Interviewer: The starting design is a 65-residue minibinder against a polymerase beta nucleotidyltransferase domain-containing protein from unclassified Candidatus Omnitrophota.

Target: MKVDSFGQSPLLFLEVVKILKKRDISYAVIGAFAASFYGVIRASIDIDAIISINKIAANINDLLDDLKRSGYKITFRMGDQADPIGAVINVEDKYKNRVDLLMNIRSIDDDVFKRSVQTSFMDQNINIIGLEDFIAMKIFAGSPKDLNDVRGVIDISGNGFNSTLLKKLLTKQGNKALKILDALIKKQNS

Binder: MSSKEIKEKIYEVLKKAVEEIGFLNPKDIIDLLEAAERGDKEKFFILGFDLVLAVQGEILRRRRR

This is the structural model for those sequences.
């Protein structure tokens, strides 16, 4: 499918996924687009995904070269030691559609990709972050909008998330994260 | 595939979702149709792609129950 206007970042993302698959790079959609998958409908202007790089220097340069050869504007930024996100590749087409590829996020382990959910989108398969990892990431980010997203997906999923796994993921963040989850669940019981 | 063909694909997915699962949020459908009616191409695609993905999420939740 060919991108022909602004508002089509999901189509740009499908082209980026082809490149990731060719390089055998694991990925999972996160952020607003993932929220829509879990039933909290957002209007996703940009697409965010996490990716796994097996050989950091060699694989990232090869990926950057492939993206540049496809004609996209590429910005690569490394985070400093205080940044919870180790690096970001920003992909932009000529219509200003955007895809961000995030790497080395401090709060996420490698099992996040094994827990990802495969779904069909516009006749192509894509991988979405698993529900428990989505909730854990939003609680870590902790903004009012992030916590509203968590409340929404918990309401919609009902008993459809693995409470044991989620609590395990939140324990890695510290006791504050578990209290936040407990507060969100208690409001659900009224 | 042109914008017209992508638009038709979005409608096809949403129509099938209503037929198979019996519900999409009426406000979201109205917002999509209003964007189409006024020629707001950017809003149509921004909302439409999220709705298409939301349909897949709902199908998954119903099947895993």
């Amino acid at each position: 499918m060919k991108v022909d206007s602004f508002g089509q970042s999901p189509l740009l993302f499908l082209e980026v996924v082809k490149i990731l698959k060719k390089r055998d790079i694991s990925y999972a959609v996160i952020g607003a687009f993932a929220a829509s998958f879990y039933g909290v409908i957002r209007a996703s202007i940009d697409i965010d995904a996490i990716i796994s790089i097996n050989k950091i220097a060699a694989n990232i340069n090869d990926l950057l070269d492939d993206l540049k050869r496809s004609g996209y504007k590429i910005t690569f930024r490394m985070g400093d030691q205080a940044d919870p996100i180790g690096a970001v590749i920003n992909v932009e087409d000529k219509y200003k559609n955007r895809v961000d590829l995030l790497m080395n996020i401090r709060s996420i382990d490698d099992d996040v990709f094994k827990r990802s959910v495969q779904t069909s989108f516009m006749d192509q398969n894509i991988n979405i972050i698993g529900l428990e990892d989505f909730i854990a990431m939003k609680i870590f980010a902790g903004s009012p909008k992030d916590l509203n997203d968590v409340r929404g997906v918990i309401d919609i999923s009902g008993n459809g998330f693995n409470s044991t796994l989620l609590k395990k993921l939140l324990t890695k963040q510290g006791n504050k994260a578990l209290k936040i989850l407990d507060a969100l669940i208690k409001k659900q019981n009224s | 595939m042109s914008s017209k063909e992508i638009k038709e694909k979005i409608y096809e997915v949403l129509k099938k979702a209503v037929e198979e699962i019996g519900f999409l949020n009426p406000k979201d459908i109205i917002d999509l149709l209003e964007a189409a009616e006024r020629g707001d191409k950017e809003k149509f695609f921004i909302l439409g792609f999220d709705l298409v993905l939301a349909v897949q999420g709902e199908i998954l939740r119903r099947r895993r129950r």

How does it sit?

Designer: Its third helix lies across target F33, F37, F121 and the I41–I45 loop, while its first helix meets the target's N-terminal region. The structures, and whether binding rises or falls, are computed predictions that no measurement has confirmed.

Interviewer: What does K41S/L51V/Q56L do to the binder?

Designer: K41 forms a salt bridge with target D4, while L51 and Q56 touch target I41 and S120. Predicted affinity decreases. L56 reaches target F121, but losing the bridge and loosening the I41 contact probably cost more.

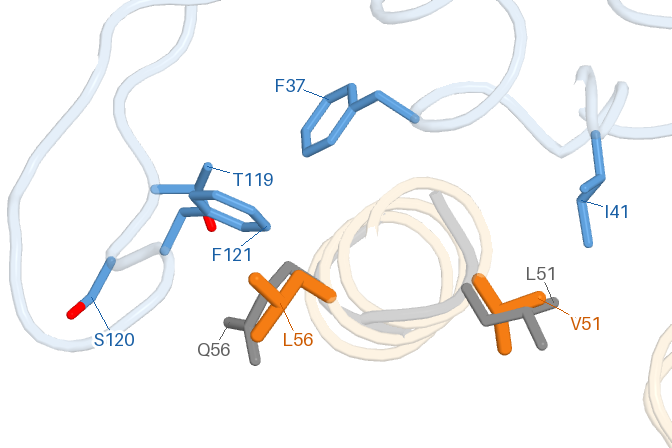
Q56L and L51V near target I41 and F121, with old side chains gray, new ones orange and target residues blue. These views use one predicted model apiece and draw its polar contacts as dashes; the text goes by what most predictions agree on, which may be fewer bonds.

Interviewer: And I46V/L51F/E58R/L60I, again from the start?

Designer: I46, L51 and L60 touch target I45, I41 and F37; E58 has no steady partner. The predicted effect is negative. The shorter V46 loses target I45, which may contribute.

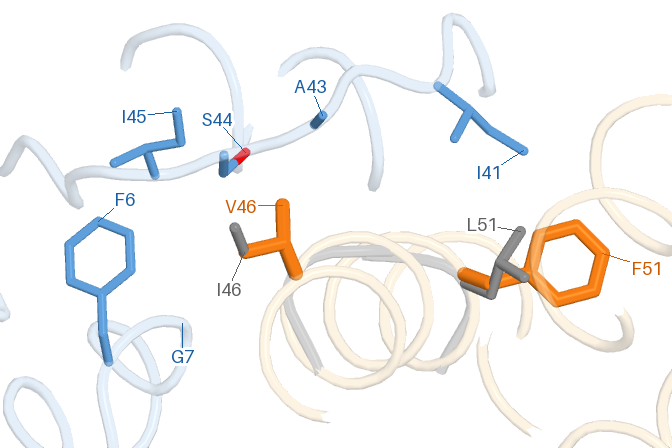
I46V and L51F beside target I41, A43 and I45.

Interviewer: What about I46R/D50A/A54L/L60Y?

Designer: D50 hydrogen-bonds to target S36 and S44, I46 lies against that loop, A54 makes little contact, and L60 touches target F37. Predicted affinity increases, making this the working design. R46 adds target S44, L54 reaches target G39, and Y60 adds target V117. A50 gives up the hydrogen bonds, but may avoid the cost of burying a charge.

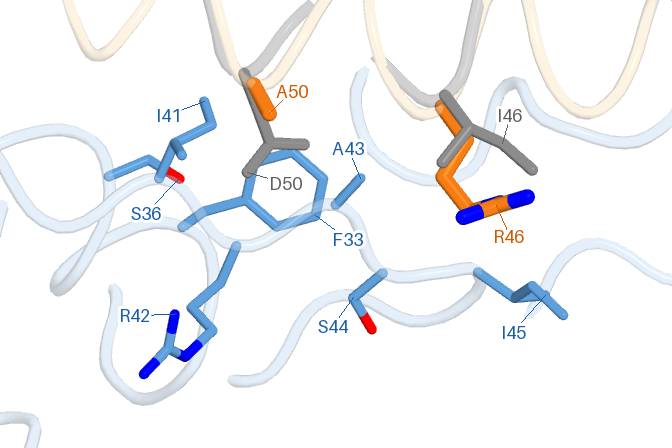
D50A and I46R with target S36, A43 and S44.

Interviewer: Building on that, M1N/F45H/Y60I?

Designer: Binder M1 touches the target's own M1, F45 its G7 and Q8, and Y60 its F37 and V117. This mutant is predicted to bind more weakly. H45 hydrogen-bonds to target Q8, apparently too little to replace packing on target M1, G7 and V117.

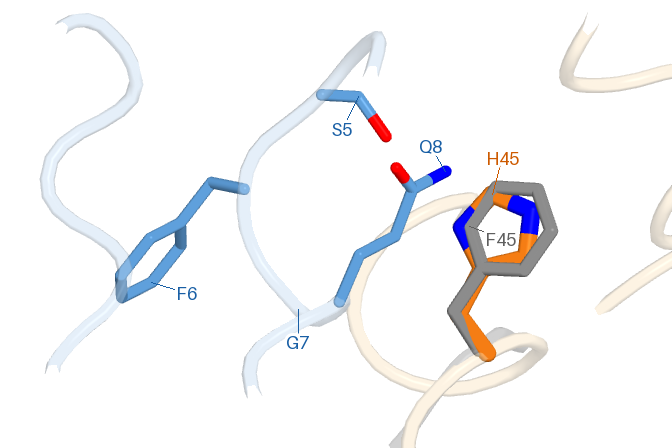
F45H beside target G7 and Q8.

Interviewer: How about F45M/L47V/L54F/Y60R?

Designer: Besides those two aromatics, this replaces L47, grazing target A43, and L54, against target G39. Predicted affinity decreases sharply. F54 adds target I41, but M45 scarcely reaches target G7 and Q8, which may prefer a broad ring.

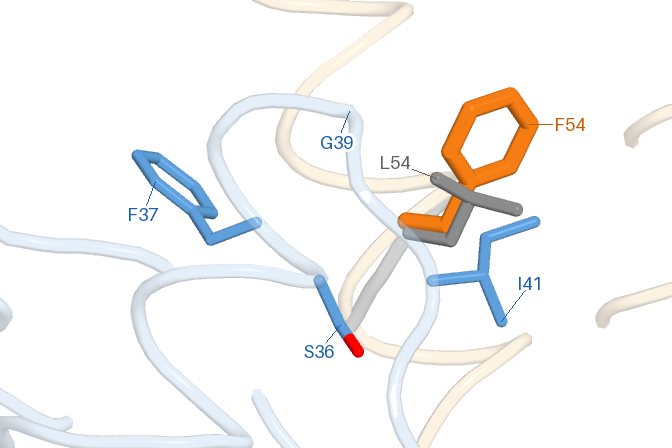
L54F near target G39 and I41.

Interviewer: And S2Q/F49M/G57N/Y60F?

Designer: F49 nestles among target Q8, P10, L11, F121 and M122. S2 skims target D4, and G57 skims target F37, where Y60 rests. The predicted effect is strongly negative. M49 loses M122 and F60 disengages, perhaps because N57, now against F37, displaces the helix.

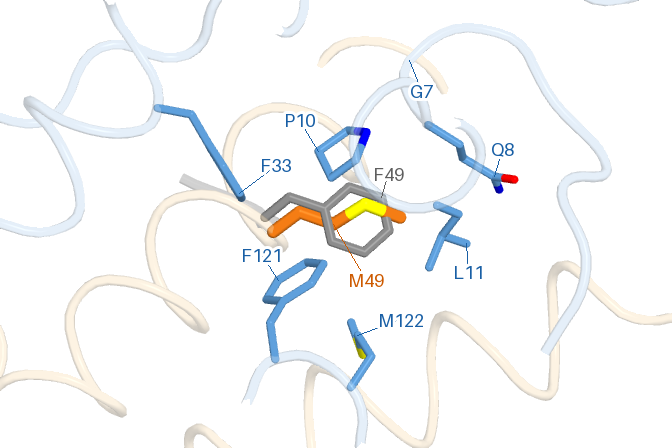
F49M among target P10, L11, F121 and M122.

Interviewer: What happens with S2N/E5R/L53I?

Designer: S2 and E5 make little or no contact; L53 touches target F33 and F121. This is predicted to strengthen binding, and all three replacements join the working design. I53 adds target S36 and F37, so its branching near the backbone may fit better. Binder R46 also gains a backbone hydrogen bond with target G7.

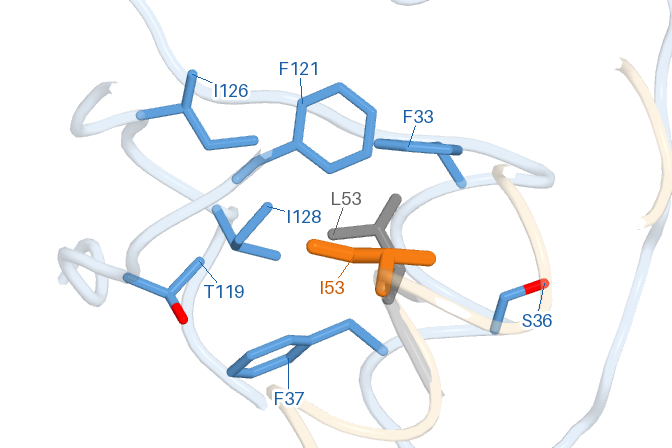
L53I with target F33, S36, F37 and F121.

Interviewer: From there, F49Y/A50D/I53L?

Designer: F49 and I53 share target F121, and A50 touches target I41 and A43. Predicted affinity decreases. Y49 keeps the same partners and D50 regains its serine hydrogen bonds, which may not repay stripping water from these polar groups.

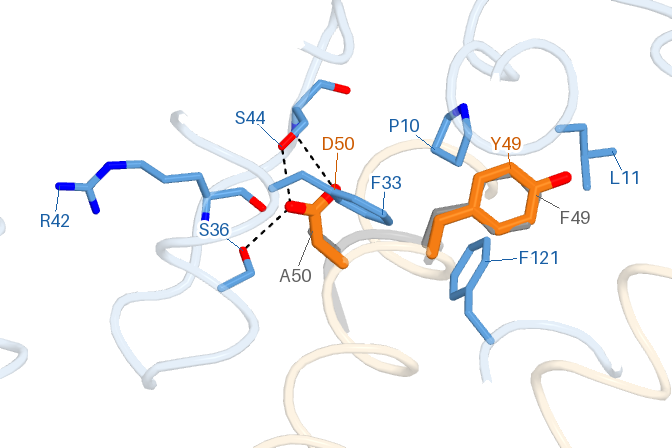
F49Y and A50D near target S36, S44 and F121.

Interviewer: What about R5W/K41Y/G57M?

Designer: The old residues only brush target M1, F6 and F37, respectively. The mutant is predicted to bind far more weakly. M57 presses on target F37 and Y38 while loop contacts elsewhere disappear, suggesting its bulk shifts the helix.

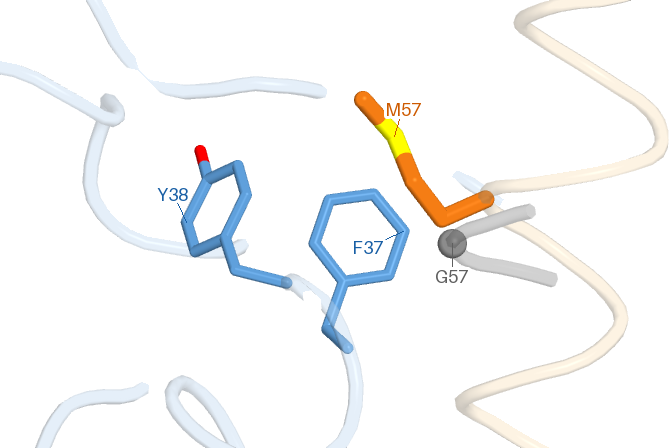
G57M beside target F37 and Y38.

Interviewer: And R5Y/E42V/F45W/R61K?

Designer: The first three face the target's N-terminal stretch; R61 hydrogen-bonds to the backbone of target F37. Predicted affinity is essentially unchanged, so the working design stays. W45 keeps its packing and hydrogen-bonds to target S5, while K61 switches to target I156. Gains and losses may cancel.

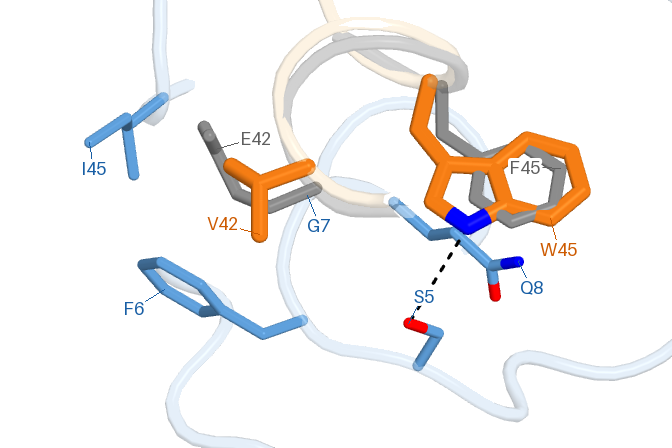
F45W and E42V along target S5, F6 and Q8.

Interviewer: How does F49W/L51E/R64Q/R65Y fare?

Designer: F49 occupies its largely hydrophobic patch, L51 touches target I41, and the arginines make little contact. It is predicted to weaken binding greatly. W49 adds a hydrogen bond to target G7 but may be too large, and charged E51 nearly loses nonpolar I41.

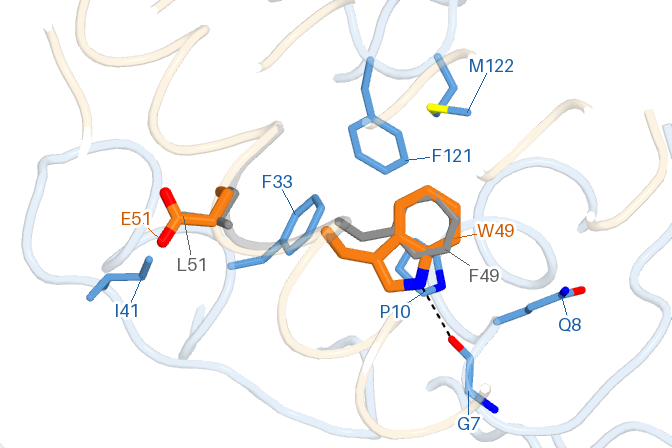
F49W and L51E with target G7, I41 and F121.

Interviewer: What of S3A/F49T/I53M/L54E?

Designer: S3 hydrogen-bonds to target D4, F49 and I53 pack centrally, and L54 meets target G39. The predicted effect is negative. M53 reaches target I126 and I128, but T49 loses target Q8, L11 and M122, and A3 keeps only its backbone bond, both plausible costs.

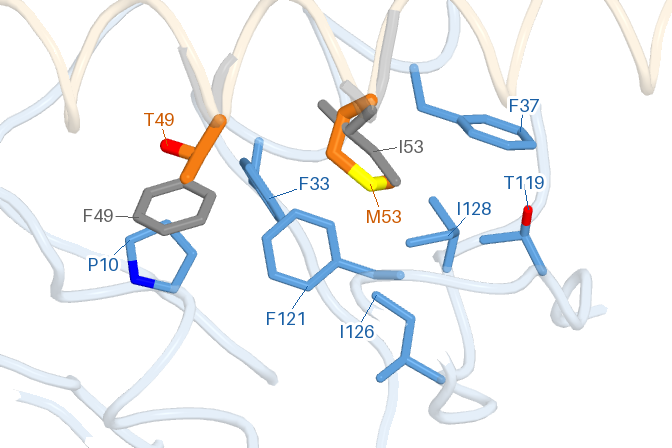
I53M and F49T among target P10, F121 and I128.

Interviewer: And F45M/L47I/I53L/R64V?

Designer: F45 covers target S5, G7 and Q8, and I53 the target's phenylalanine cluster; L47 and R64 are peripheral. Predicted affinity decreases. M45 makes only glancing contact and L53 loses target S36 and F37, so thinner packing is a likely cause.

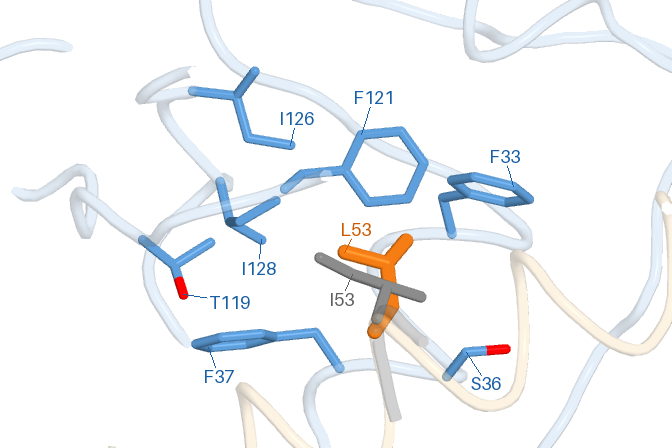
I53L near target F33, S36 and F37.

Interviewer: What about S3A/K9L/E42K/L54A?

Designer: S3 bonds to target D4, K9 pairs with target D123, and E42 and L54 touch target F6 and G39. This mutant is predicted to bind more weakly. L9 still packs but cannot form the salt bridge; losing serine's side-chain bond and the G39 contact may also matter.

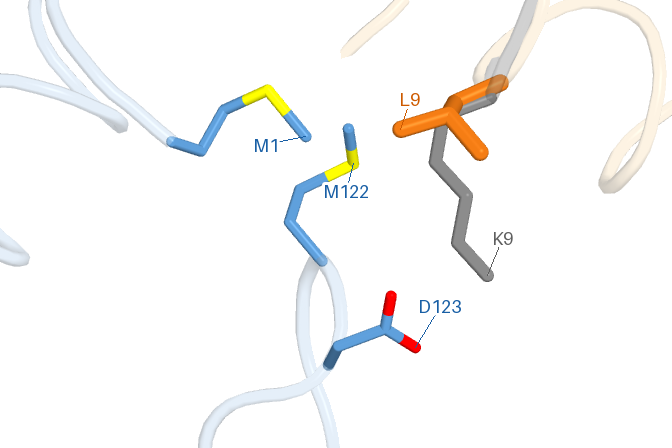
K9L beside target M1, M122 and D123.

Interviewer: And S3K/I6V/R46I/I53W?

Designer: S3 and I6 touch target D4 and L11, R46 hydrogen-bonds to target G7 and A43, and I53 meets the phenylalanines. The predicted effect is negative. I46 lacks both bonds, and W53 reaches target V29 and I47 but leaves target S36 and F37. Extra reach apparently does not compensate.

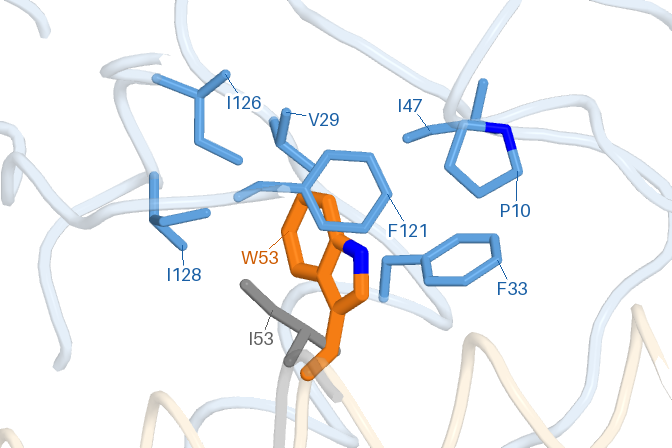
I53W among target V29, F33, I47 and F121.

Interviewer: What does E42I/G57H/E58Y do?

Designer: E42 rests on target F6; G57 and E58 graze target F37. Predicted affinity decreases steeply. H57 contacts target F37, Y38 and G39, yet the same loop contacts vanish as with methionine, again suggesting a wedge.

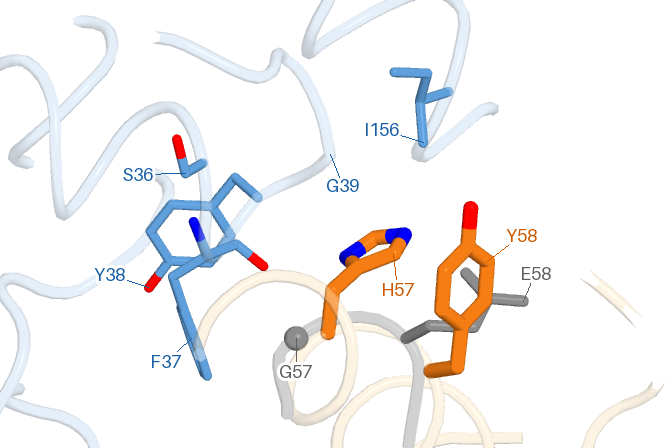
G57H and E58Y near target F37, Y38 and G39.

Interviewer: How about R5M/I6M/V52F/Y60L?

Designer: R5 and I6 lie by target M1, V52 on target F121, and Y60 on target F37 and V117. These are predicted to weaken binding. M6 and F52 gain target M122, but losing the M1 and V117 contacts may outweigh that.

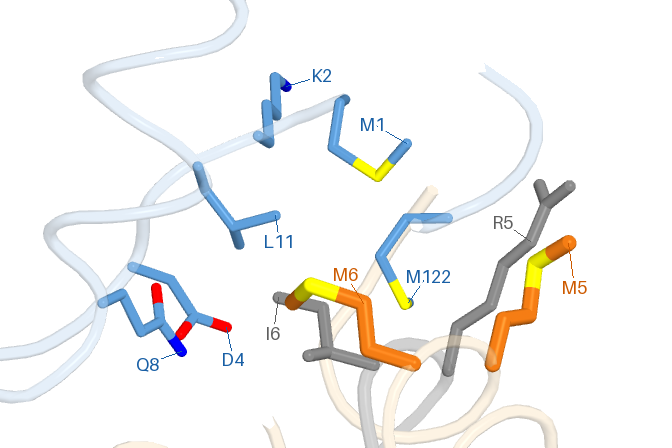
I6M and R5M with target M1, L11 and M122.

Interviewer: And F49N/I53V/Y60W?

Designer: All three cover the hydrophobic surface from target L11 through F121 to V117. Predicted affinity decreases. V53 and W60 retain their partners, but small, polar N49 keeps only target P10 and F121, probably underfilling its site.

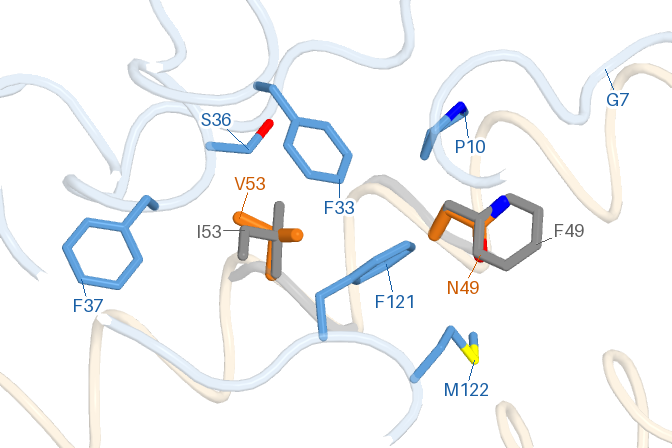
F49N and I53V among target P10, F33 and F121.

Interviewer: Which design is best overall?

Designer: The one carrying S2N/E5R/I46R/D50A/L53I/A54L/L60Y. It is predicted to bind more tightly than the start, with a confidently modelled interface.

Sequence: MNSKRIKEKIYEVLKKAVEEIGFLNPKDIIDLLEAAERGDKEKFFRLGFALVILVQGEIYRRRRR

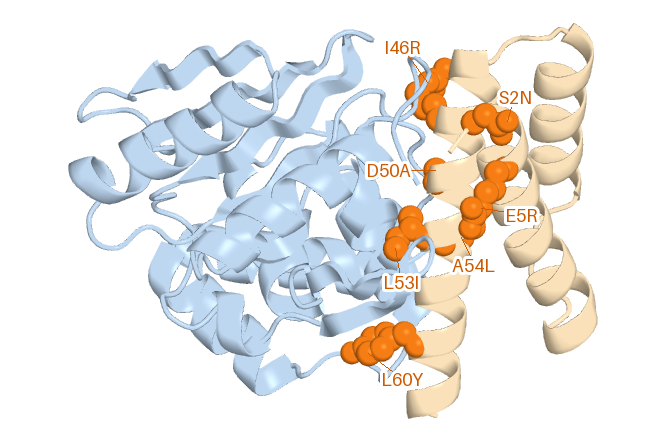
The final complex, target pale blue and binder pale orange, with side chains that differ from the start as orange spheres.

Interviewer: So what does this target want?

Designer: Replacements come in groups, so individual preferences are inferences. The predictions favor a hydrophobic third helix with F49 against target P10, L11, F121 and M122, and I53 against target F33 and F37. Around them, they favor a large aromatic at binder position 45, R46 along the target loop, small, uncharged A50, leucines at 51 and 54, and Y60 reaching target V117. At the edge, binder S3 and K9 supply polar partners for target D4 and D123.

They disfavor resizing binder F49, placing acids at 50, 51 or 54, and especially enlarging G57, where every replacement tried adds contacts yet accompanies a large drop in predicted affinity.